Design review of a minibinder against a Lapidilactobacillus DUF1827 protein

The target is a DUF1827 family protein from Lapidilactobacillus. The site combines a helical stretch with neighboring strands and loops, and the binder is a 64-residue design with three helices. All structures and outcomes here are computed predictions, untested by experiment.

Target sequence: MRLFDVTNNFRDLVHHQLAGTDANLVKVYSLGNVTVLHTKAPTHEEILLKSDHRNIRDDEVNFVVESLTHLNSDQLEVIHGHHLAEVSINLPIAQ

Starting binder: SRELYRLYRKAKRLAREKLGGVNPKLAKEVIDMFDNAMRAYEGNPEKEEEAKAFFRFAITLLQM

Modelled complex:
Amino acid sequence: MRLFDVTNNFRDLVHHQLAGTDANLVKVYSLGNVTVLHTKAPTHEEILLKSDHRNIRDDEVNFVVESLTHLNSDQLEVIHGHHLAEVSINLPIAQ
Amino acid sequence: SRELYRLYRKAKRLAREKLGGVNPKLAKEVIDMFDNAMRAYEGNPEKEEEAKAFFRFAITLLQM
């Protein structure tokens, strides 16, 4: 599996979709046909994996988390939903 | 590729439906990006799976 950084292609579209939230875009990736959205809010970072046609596999979540954070998904809060997985990373005290 | 063309048409339709009224400048930019991506695929057909993934990705973002 390989992540492709597509942030430059989709920055304006993602910014439009995030309008009205406190989340700022960090990076956008494609993992094959899975969308990976990395955002940052004041108290946490989130990684959203989403598909238009299937549920997200655990190995996809693990790969993305390890690639972007150098942590195992067991060290984070992961919520699976319909065709998505949401990973929450609490930010440390330095704020 | 039938699937690639289907995804491309769907992505453009969603861009017009979701953005065309509220942000027509962004709608045009996004549709131009899709047209350029399809043109790049036509010049380099070995990248068919990457092109499919690109449009599935765009569809996902437009449906957020």
């Amino acid at each position: 599996m390989r992540l492709f950084d597509v942030t430059n292609n989709f920055r304006d579209l993602v910014h439009h979709q995030l309008a009205g939230t406190d989340a700022n875009l960090v990076k956008v990736y494609s993992l094959g046909n899975v969308t990976v959205l990395h955002t940052k809010a004041p108290t946490h970072e989130e990684i959203l994996l989403k598909s238009d046609h299937r549920n997200i596999r655990d190995d996809e979540v693990n790969f993305v988390v390890e690639s972007l954070t150098h942590l195992n998904s067991d060290q984070l809060e992961v919520i699976h939903g319909h065709h998505l997985a949401e990973v929450s990373i609490n930010l440390p005290i330095a704020q | 590729s039938r699937e690639l063309y289907r995804l491309y048409r769907k992505a453009k339709r969603l861009a017009r439906e979701k953005l065309g009224g509220v942000n027509p400048k962004l709608a045009k930019e996004v549709i131009d990006m899709f047209d350029n991506a399809m043109r790049a695929y036509e010049g380099n057909p070995e990248k068919e799976e990457e092109a499919k993934a690109f449009f599935r990705f765009a569809i996902t973002l437009l449906q957020m």

At the start, binder helix 3 lies against target F10, L13 and V14 on the helical side and target V28, S30 and T35 on the strands. Helices 1 and 2 also meet the helical side. Each variant is made from and compared with the current lead, initially the starting binder. Residues belong to the binder unless identified as the target's.

The first variant, L26→M/E50→L/F54→Y/R56→A, makes the modelled interaction much weaker. In the current lead, L26 on helix 2 rests against target D12 and H16. On helix 3, F54 meets target F10, R56 forms a salt bridge with target D52, and E50 has no steady partner. Alanine cannot keep that bridge, but the variant has no reliable placement from which to single out a cause.

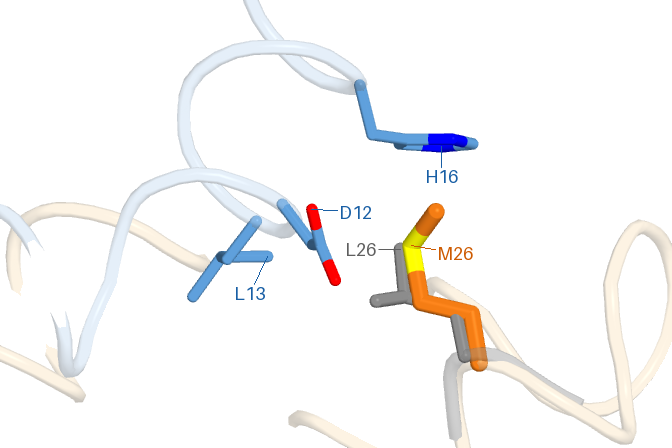
L26→M is overlaid on the current lead's pose, with the old side chain gray, the new one orange and target D12, L13 and H16 blue. In every panel, a dashed line is a polar contact in that particular model; the text goes by what most predictions agree on, which may be fewer bonds.

F34→Y/R56→G is predicted to be severely damaging. F34 on helix 2 only grazes target F10, whereas R56 reaches target N33, D52 and H53. Glycine removes that side chain and tends to destabilize helices, which may explain why no convincing complex forms.

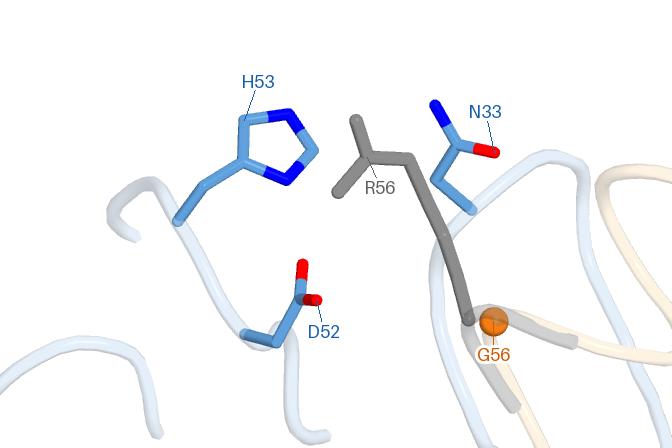
R56→G is shown beside target N33, D52 and H53.

With M38→L/F54→I, the modelled interaction gets stronger, and both mutations enter the current lead. Position 38 on helix 2 makes no steady target contact with either side chain, and I54 touches target F10 less than phenylalanine did. F57 trades target V28 for target N33, which R56 releases. These shifts do not readily explain the gain.

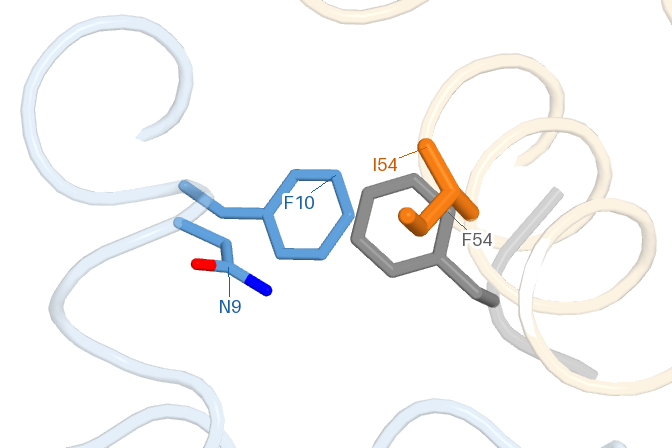
F54→I is shown with target N9 and F10.

L19→Y/A58→N/L61→R/L62→N greatly weakens the modelled interaction. L19 on helix 1 normally meets target H16, while the other positions, on helix 3, face the patch formed by target F10, L13 and V14. Burying polar or charged groups against this nonpolar surface is probably costly, and the binder's position becomes uncertain.

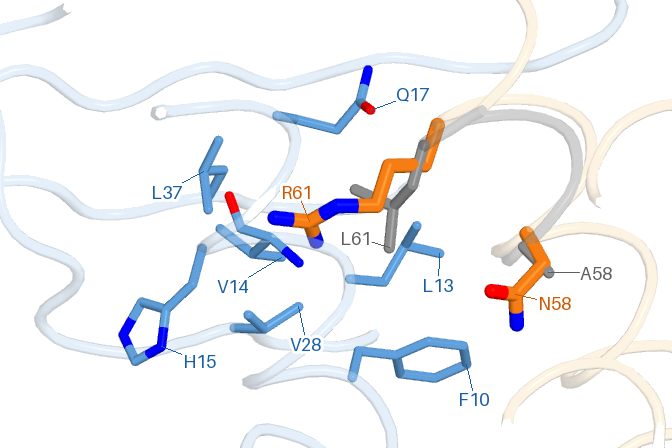
L61→R and A58→N are overlaid on the current lead's pose near target F10, L13, V14 and Q17.

The combination E29→V/R56→K/F57→Y/A58→I is predicted to be highly damaging. Valine removes a negative charge near target D12, and lysine retains a positive one for target D52. The likelier difficulties are an added hydroxyl at 57 and a branched side chain at 58, both beside target F10, though there is no dependable pose to confirm this.

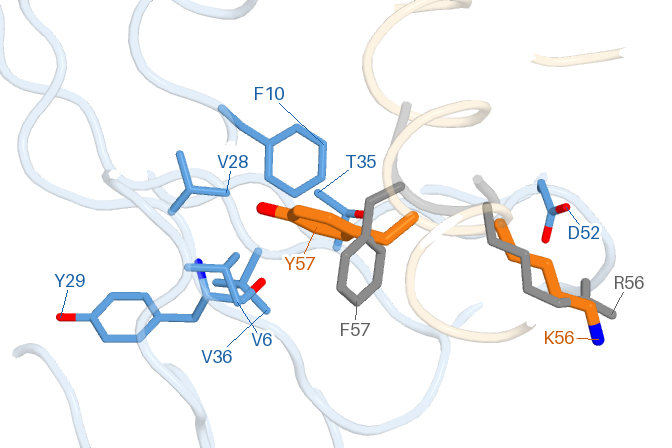
F57→Y and R56→K are superimposed on the current lead's pose with target F10, V28, T35 and D52.

For I54→P/I59→M, the modelled interaction gets weaker. Before and after, position 54 only brushes target F10 and position 59 only brushes target D52, so the contacts offer no explanation. Proline lacks a backbone amide hydrogen and may disturb helix 3.

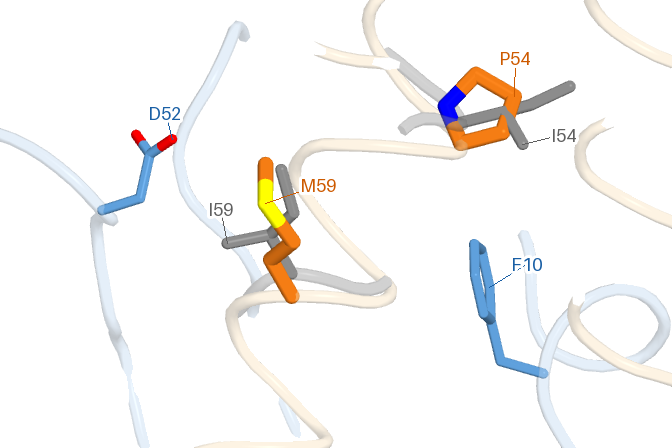
I54→P and I59→M appear with target F10 and D52.

V22→H/L62→Q leaves the modelled interaction far weaker, with no well-defined complex. V22 on helix 1 makes only glancing contact with target H16, but L62 sits against target L13. Exchanging that leucine pairing for a polar amide is a plausible cause, although the histidine may contribute.

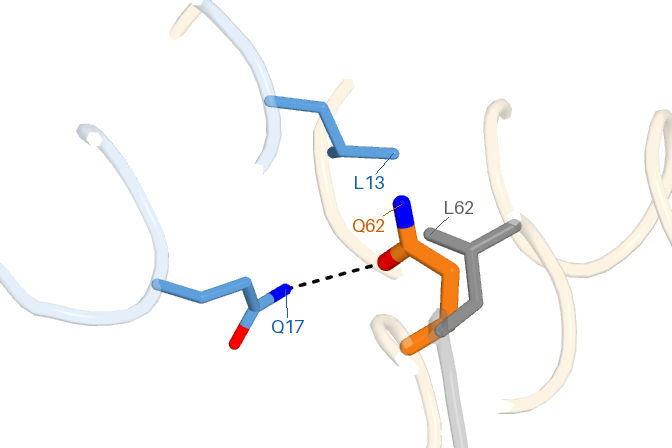
L62→Q is drawn next to target L13 and Q17.

L19→F/L26→S/A58→I/L62→K is predicted to be very damaging. In the current lead, these positions line the target helix from F10 to H16. Serine and lysine would replace the leucines covering target L13, while the larger residues at 19 and 58 could crowd the helix. The variant cannot be placed reliably, so these remain inferences.

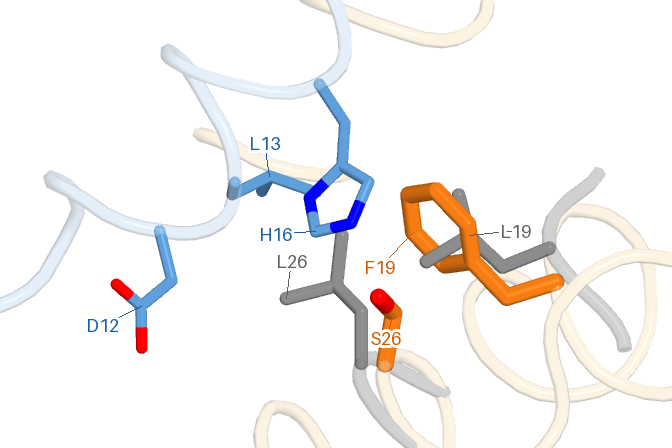
L26→S and L19→F are shown with target D12, L13 and H16.

With F34→L/G43→E/K52→M/L61→Y, the modelled interaction gets much stronger, and this variant becomes the current lead. Positions 34, 43 and 52 have no steady target contact before or after. L61 lay against target F10, L13 and V14, with a backbone hydrogen bond to target Q17. Y61 keeps target L13 and V14, rests against target Q17 and reaches target L37, suggesting that its ring better spans the space between helix and strand.

Elsewhere, L19 and V30 gain contact with target L13, and E49 forms a salt bridge with target R2. Some packing against target H16 is lost, as is the bridge from R56 to target D52, which therefore appears dispensable. Tyrosine is the most direct candidate for the gain, but its effect is not separated from those of the other mutations.

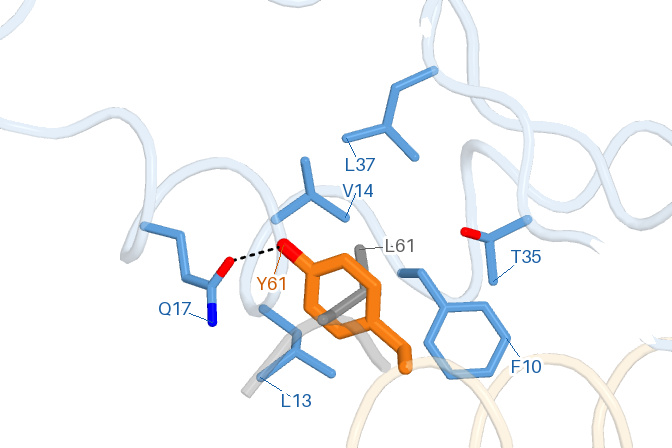
L61→Y is shown among target F10, L13, V14, Q17, T35 and L37.

N23→R/E49→T/I54→T/Q63→N sharply weakens the modelled interaction and leaves the docking unresolved. In the current lead, loop residue N23 hydrogen bonds to target H16, E49 meets target R2 and F4, and I54 now lies against target N9 and F10. Q63 only skims target D52. Losing the charge at 49 and nonpolar surface at 54 could both matter.

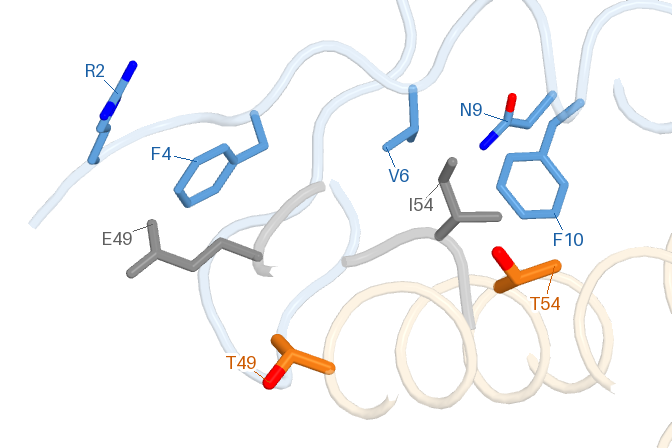
I54→T and E49→T appear beside target R2, F4, N9 and F10.

L26→N/E49→W/F57→D/Q63→M is predicted to be severely damaging, and no clear binding mode emerges. F57 occupies a largely hydrophobic pocket that includes target V6, F10, V28, Y29 and T35. Aspartate would underfill it and bury a charge. The mutations also remove the leucine beside target L13 and the charge partner of target R2.

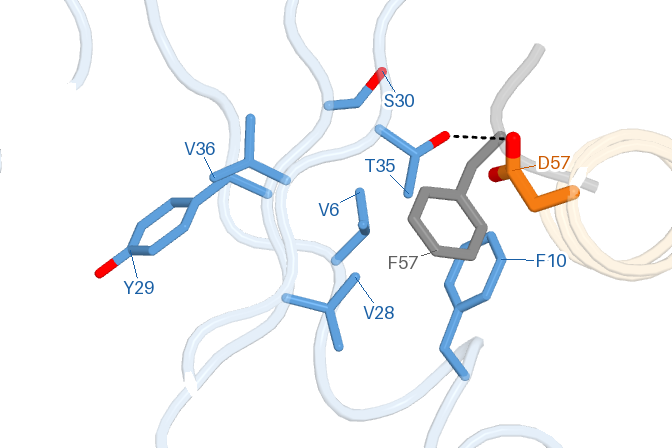
F57→D is shown with target V6, F10, V28, Y29 and T35.

After L19→S/M33→T/E50→A/A53→T, the modelled interaction is much weaker and the binder has no settled position. Shorter polar residues would probably reduce the contact of L19 with target L13 and of M33 with target N9 and F10. E50 is peripheral, but A53 sits close to target F4 and S30, where a branched side chain may not fit.

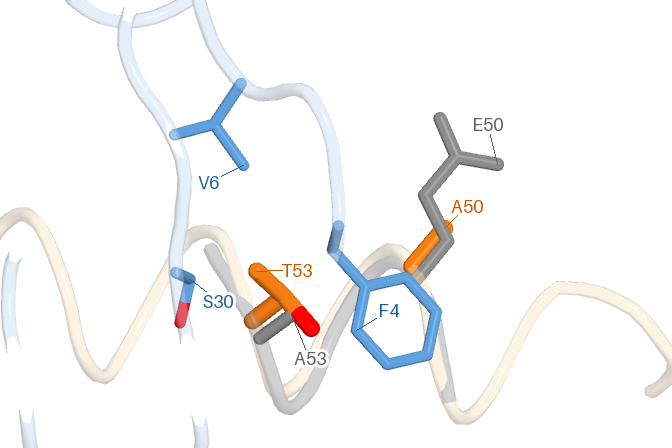
A53→T and E50→A are overlaid on the current lead's pose beside target F4, V6 and S30.

L26→I/F57→Y weakens the modelled interaction. I26 keeps target H16 but loses target D12 and L13. Y57 stays in the pocket, yet both it and Y61 lose target V14 and L37, and L19 leaves target L13. Even these conservative changes seem to loosen the hydrophobic center, perhaps through altered branching at 26 or the hydroxyl at 57.

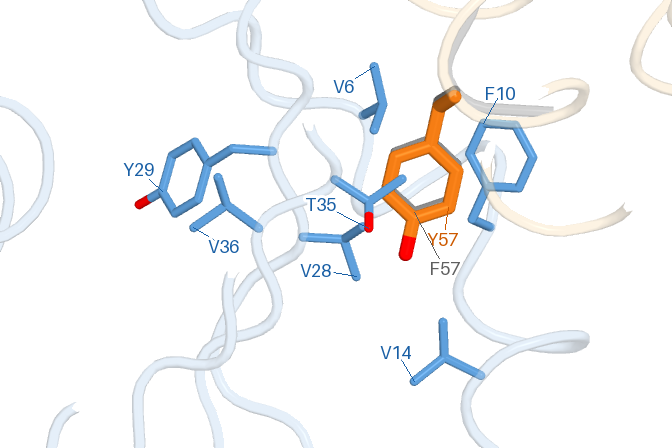
F57→Y is drawn among target V6, F10, V14, V28 and T35.

The pair F57→A/M64→Q is predicted to be highly damaging. Of the pocket residues, A57 reaches only target F10. L19 and V30 also lose target L13, and Y61 loses target L37. At the binder's end, Q64 retains contact with target K50 and adds a hydrogen bond to it, so the emptied pocket is the likelier cause.

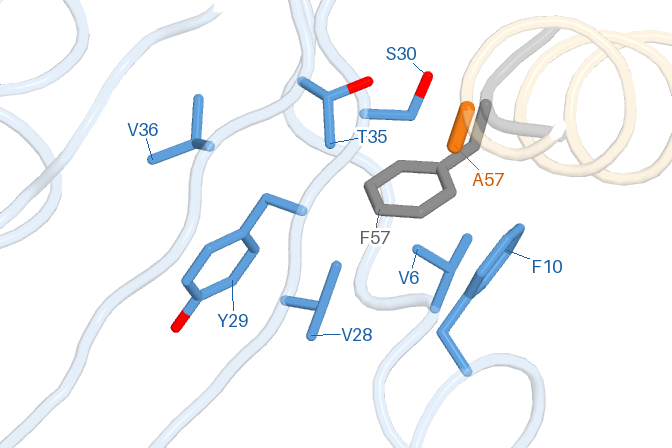
F57→A appears with target V6, F10, V28, Y29 and T35.

With M33→D/A58→M, the modelled interaction gets far weaker, and no trustworthy pose remains. Both original side chains touch target F10, from helices 2 and 3 respectively. Aspartate would bring a charge beside that ring, and methionine may need more room than the alanine site offers.

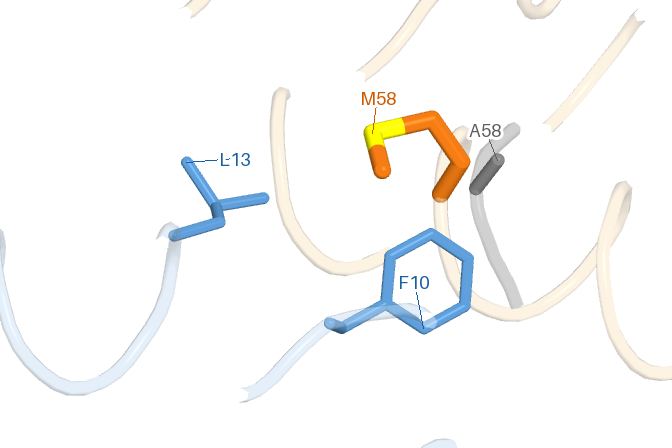
A58→M is shown beside target F10 and L13.

N23→S/E29→H/A53→K/F57→W is predicted to be very damaging. Lysine is much longer than the alanine next to target F4, and tryptophan may overfill the pocket beside target F10. Serine may also miss the hydrogen bond to target H16. With the binder's placement uncertain, any benefit from removing the charge near target D12 cannot be judged.

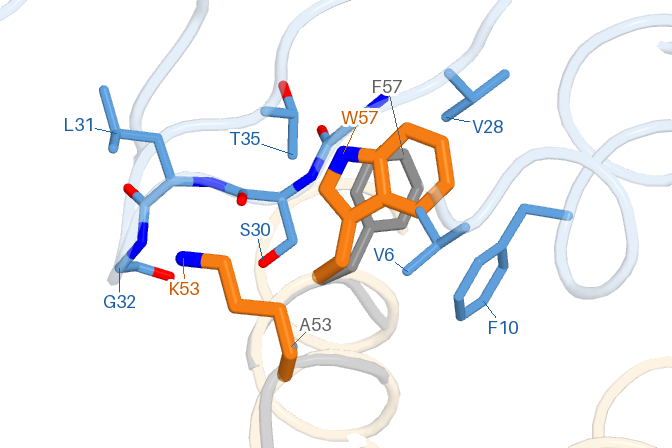
F57→W and A53→K are superimposed on the current lead's pose near target V6, F10, V28 and S30.

F57→Y/Y61→R makes the modelled interaction much weaker. Y57 again lacks contact with target V14 and L37. R61 hydrogen bonds to target Q17 and touches target T35, but gives up target L13, V14 and L37 and brings its positive charge near target K50. Lost packing and repulsion probably outweigh the new bond.

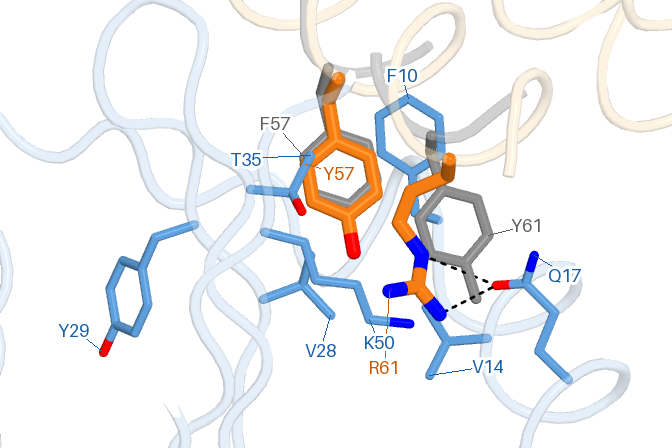
F57→Y and Y61→R are shown with target F10, V14, Q17, T35 and K50.

For A53→H/I54→M, the modelled interaction is far weaker. Binder H53 still meets target F4 and hydrogen bonds to target S30, now also lying against it, while M54 keeps target N9 and F10. The contacts do not account for the drop, though strain from the bulkier residue at 53 is possible.

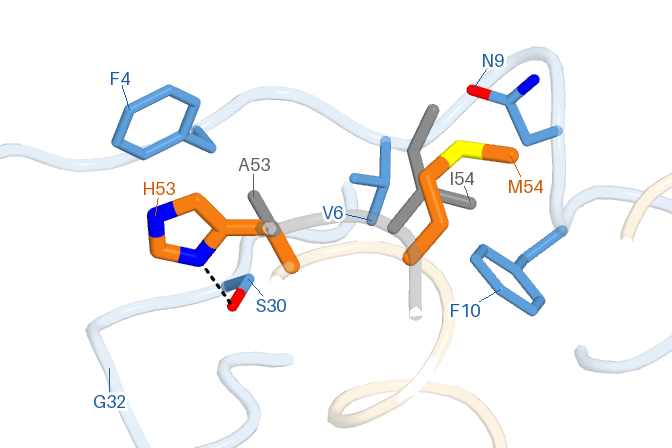
A53→H and I54→M appear near target F4, N9, F10 and S30.

L14→V/E29→G is predicted to be advantageous, and both mutations join the current lead. Binder position 14 on helix 1 has no steady target contact in either form. G29 has none either, but it removes the negative charge that helix 2 held near target D12. R56 regains target N33 and T60 gains a hydrogen bond to target D52, while A53 loses its backbone bond to target S30. Relief of repulsion is plausible but unproven: neither mutation is tested alone, and valine and histidine at 29 appear only in weaker variants that also alter F57.

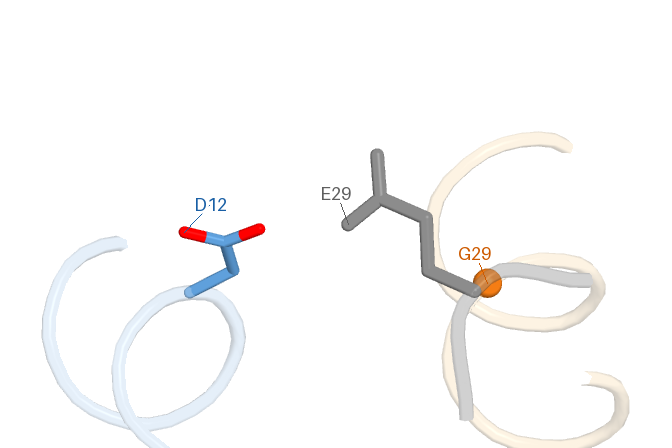
E29→G is shown with target D12.

The best design overall carries L14→V/E29→G/F34→L/M38→L/G43→E/K52→M/F54→I/L61→Y. Its modelled interaction is much stronger than the starting binder's, and its interface is predicted with confidence.

Final binder: SRELYRLYRKAKRVAREKLGGVNPKLAKGVIDMLDNALRAYEENPEKEEEAMAIFRFAITYLQM

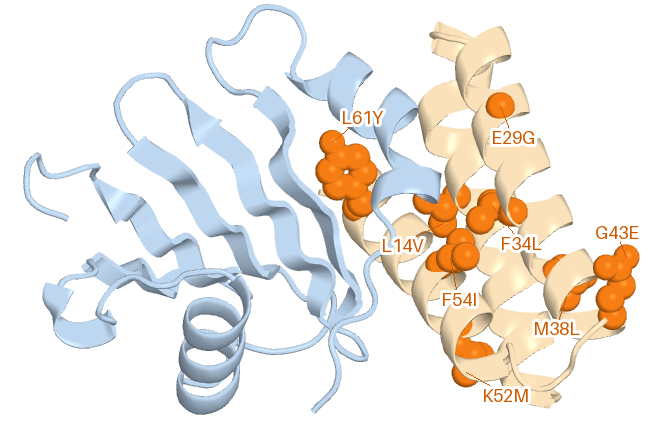
The whole final complex shows the target in pale blue and the binder in pale orange, with side chains that differ from the start as orange spheres.

For this target, the predictions favor a hydrophobic center carried by helix 3. Phenylalanine at 57 fills the pocket of target V6, F10, V28, Y29 and T35, and tyrosine at 61 spans target L13, V14, Q17 and L37. Nonpolar side chains surround them: L19, L26, V30 and L62 cover target L13, while M33, I54 and A58 cover target F10. Small residues appear to suit 53 and 58. At the rim, the favored design pairs acidic E49 with target R2 and rests M64 against target K50. It also makes hydrogen bonds from N23 to target H16, from R56 to target N33, and from T60 and Q63 to target D52.

Because every variant combines mutations, preferences at single positions remain inferences. Within that limit, the predictions argue against replacing F57, even with another aromatic residue, enlarging A53 or A58, or putting proline or glycine within helix 3. They also favor keeping charged and small polar side chains off target F10 and L13, and avoiding like charges beside target D12 and K50.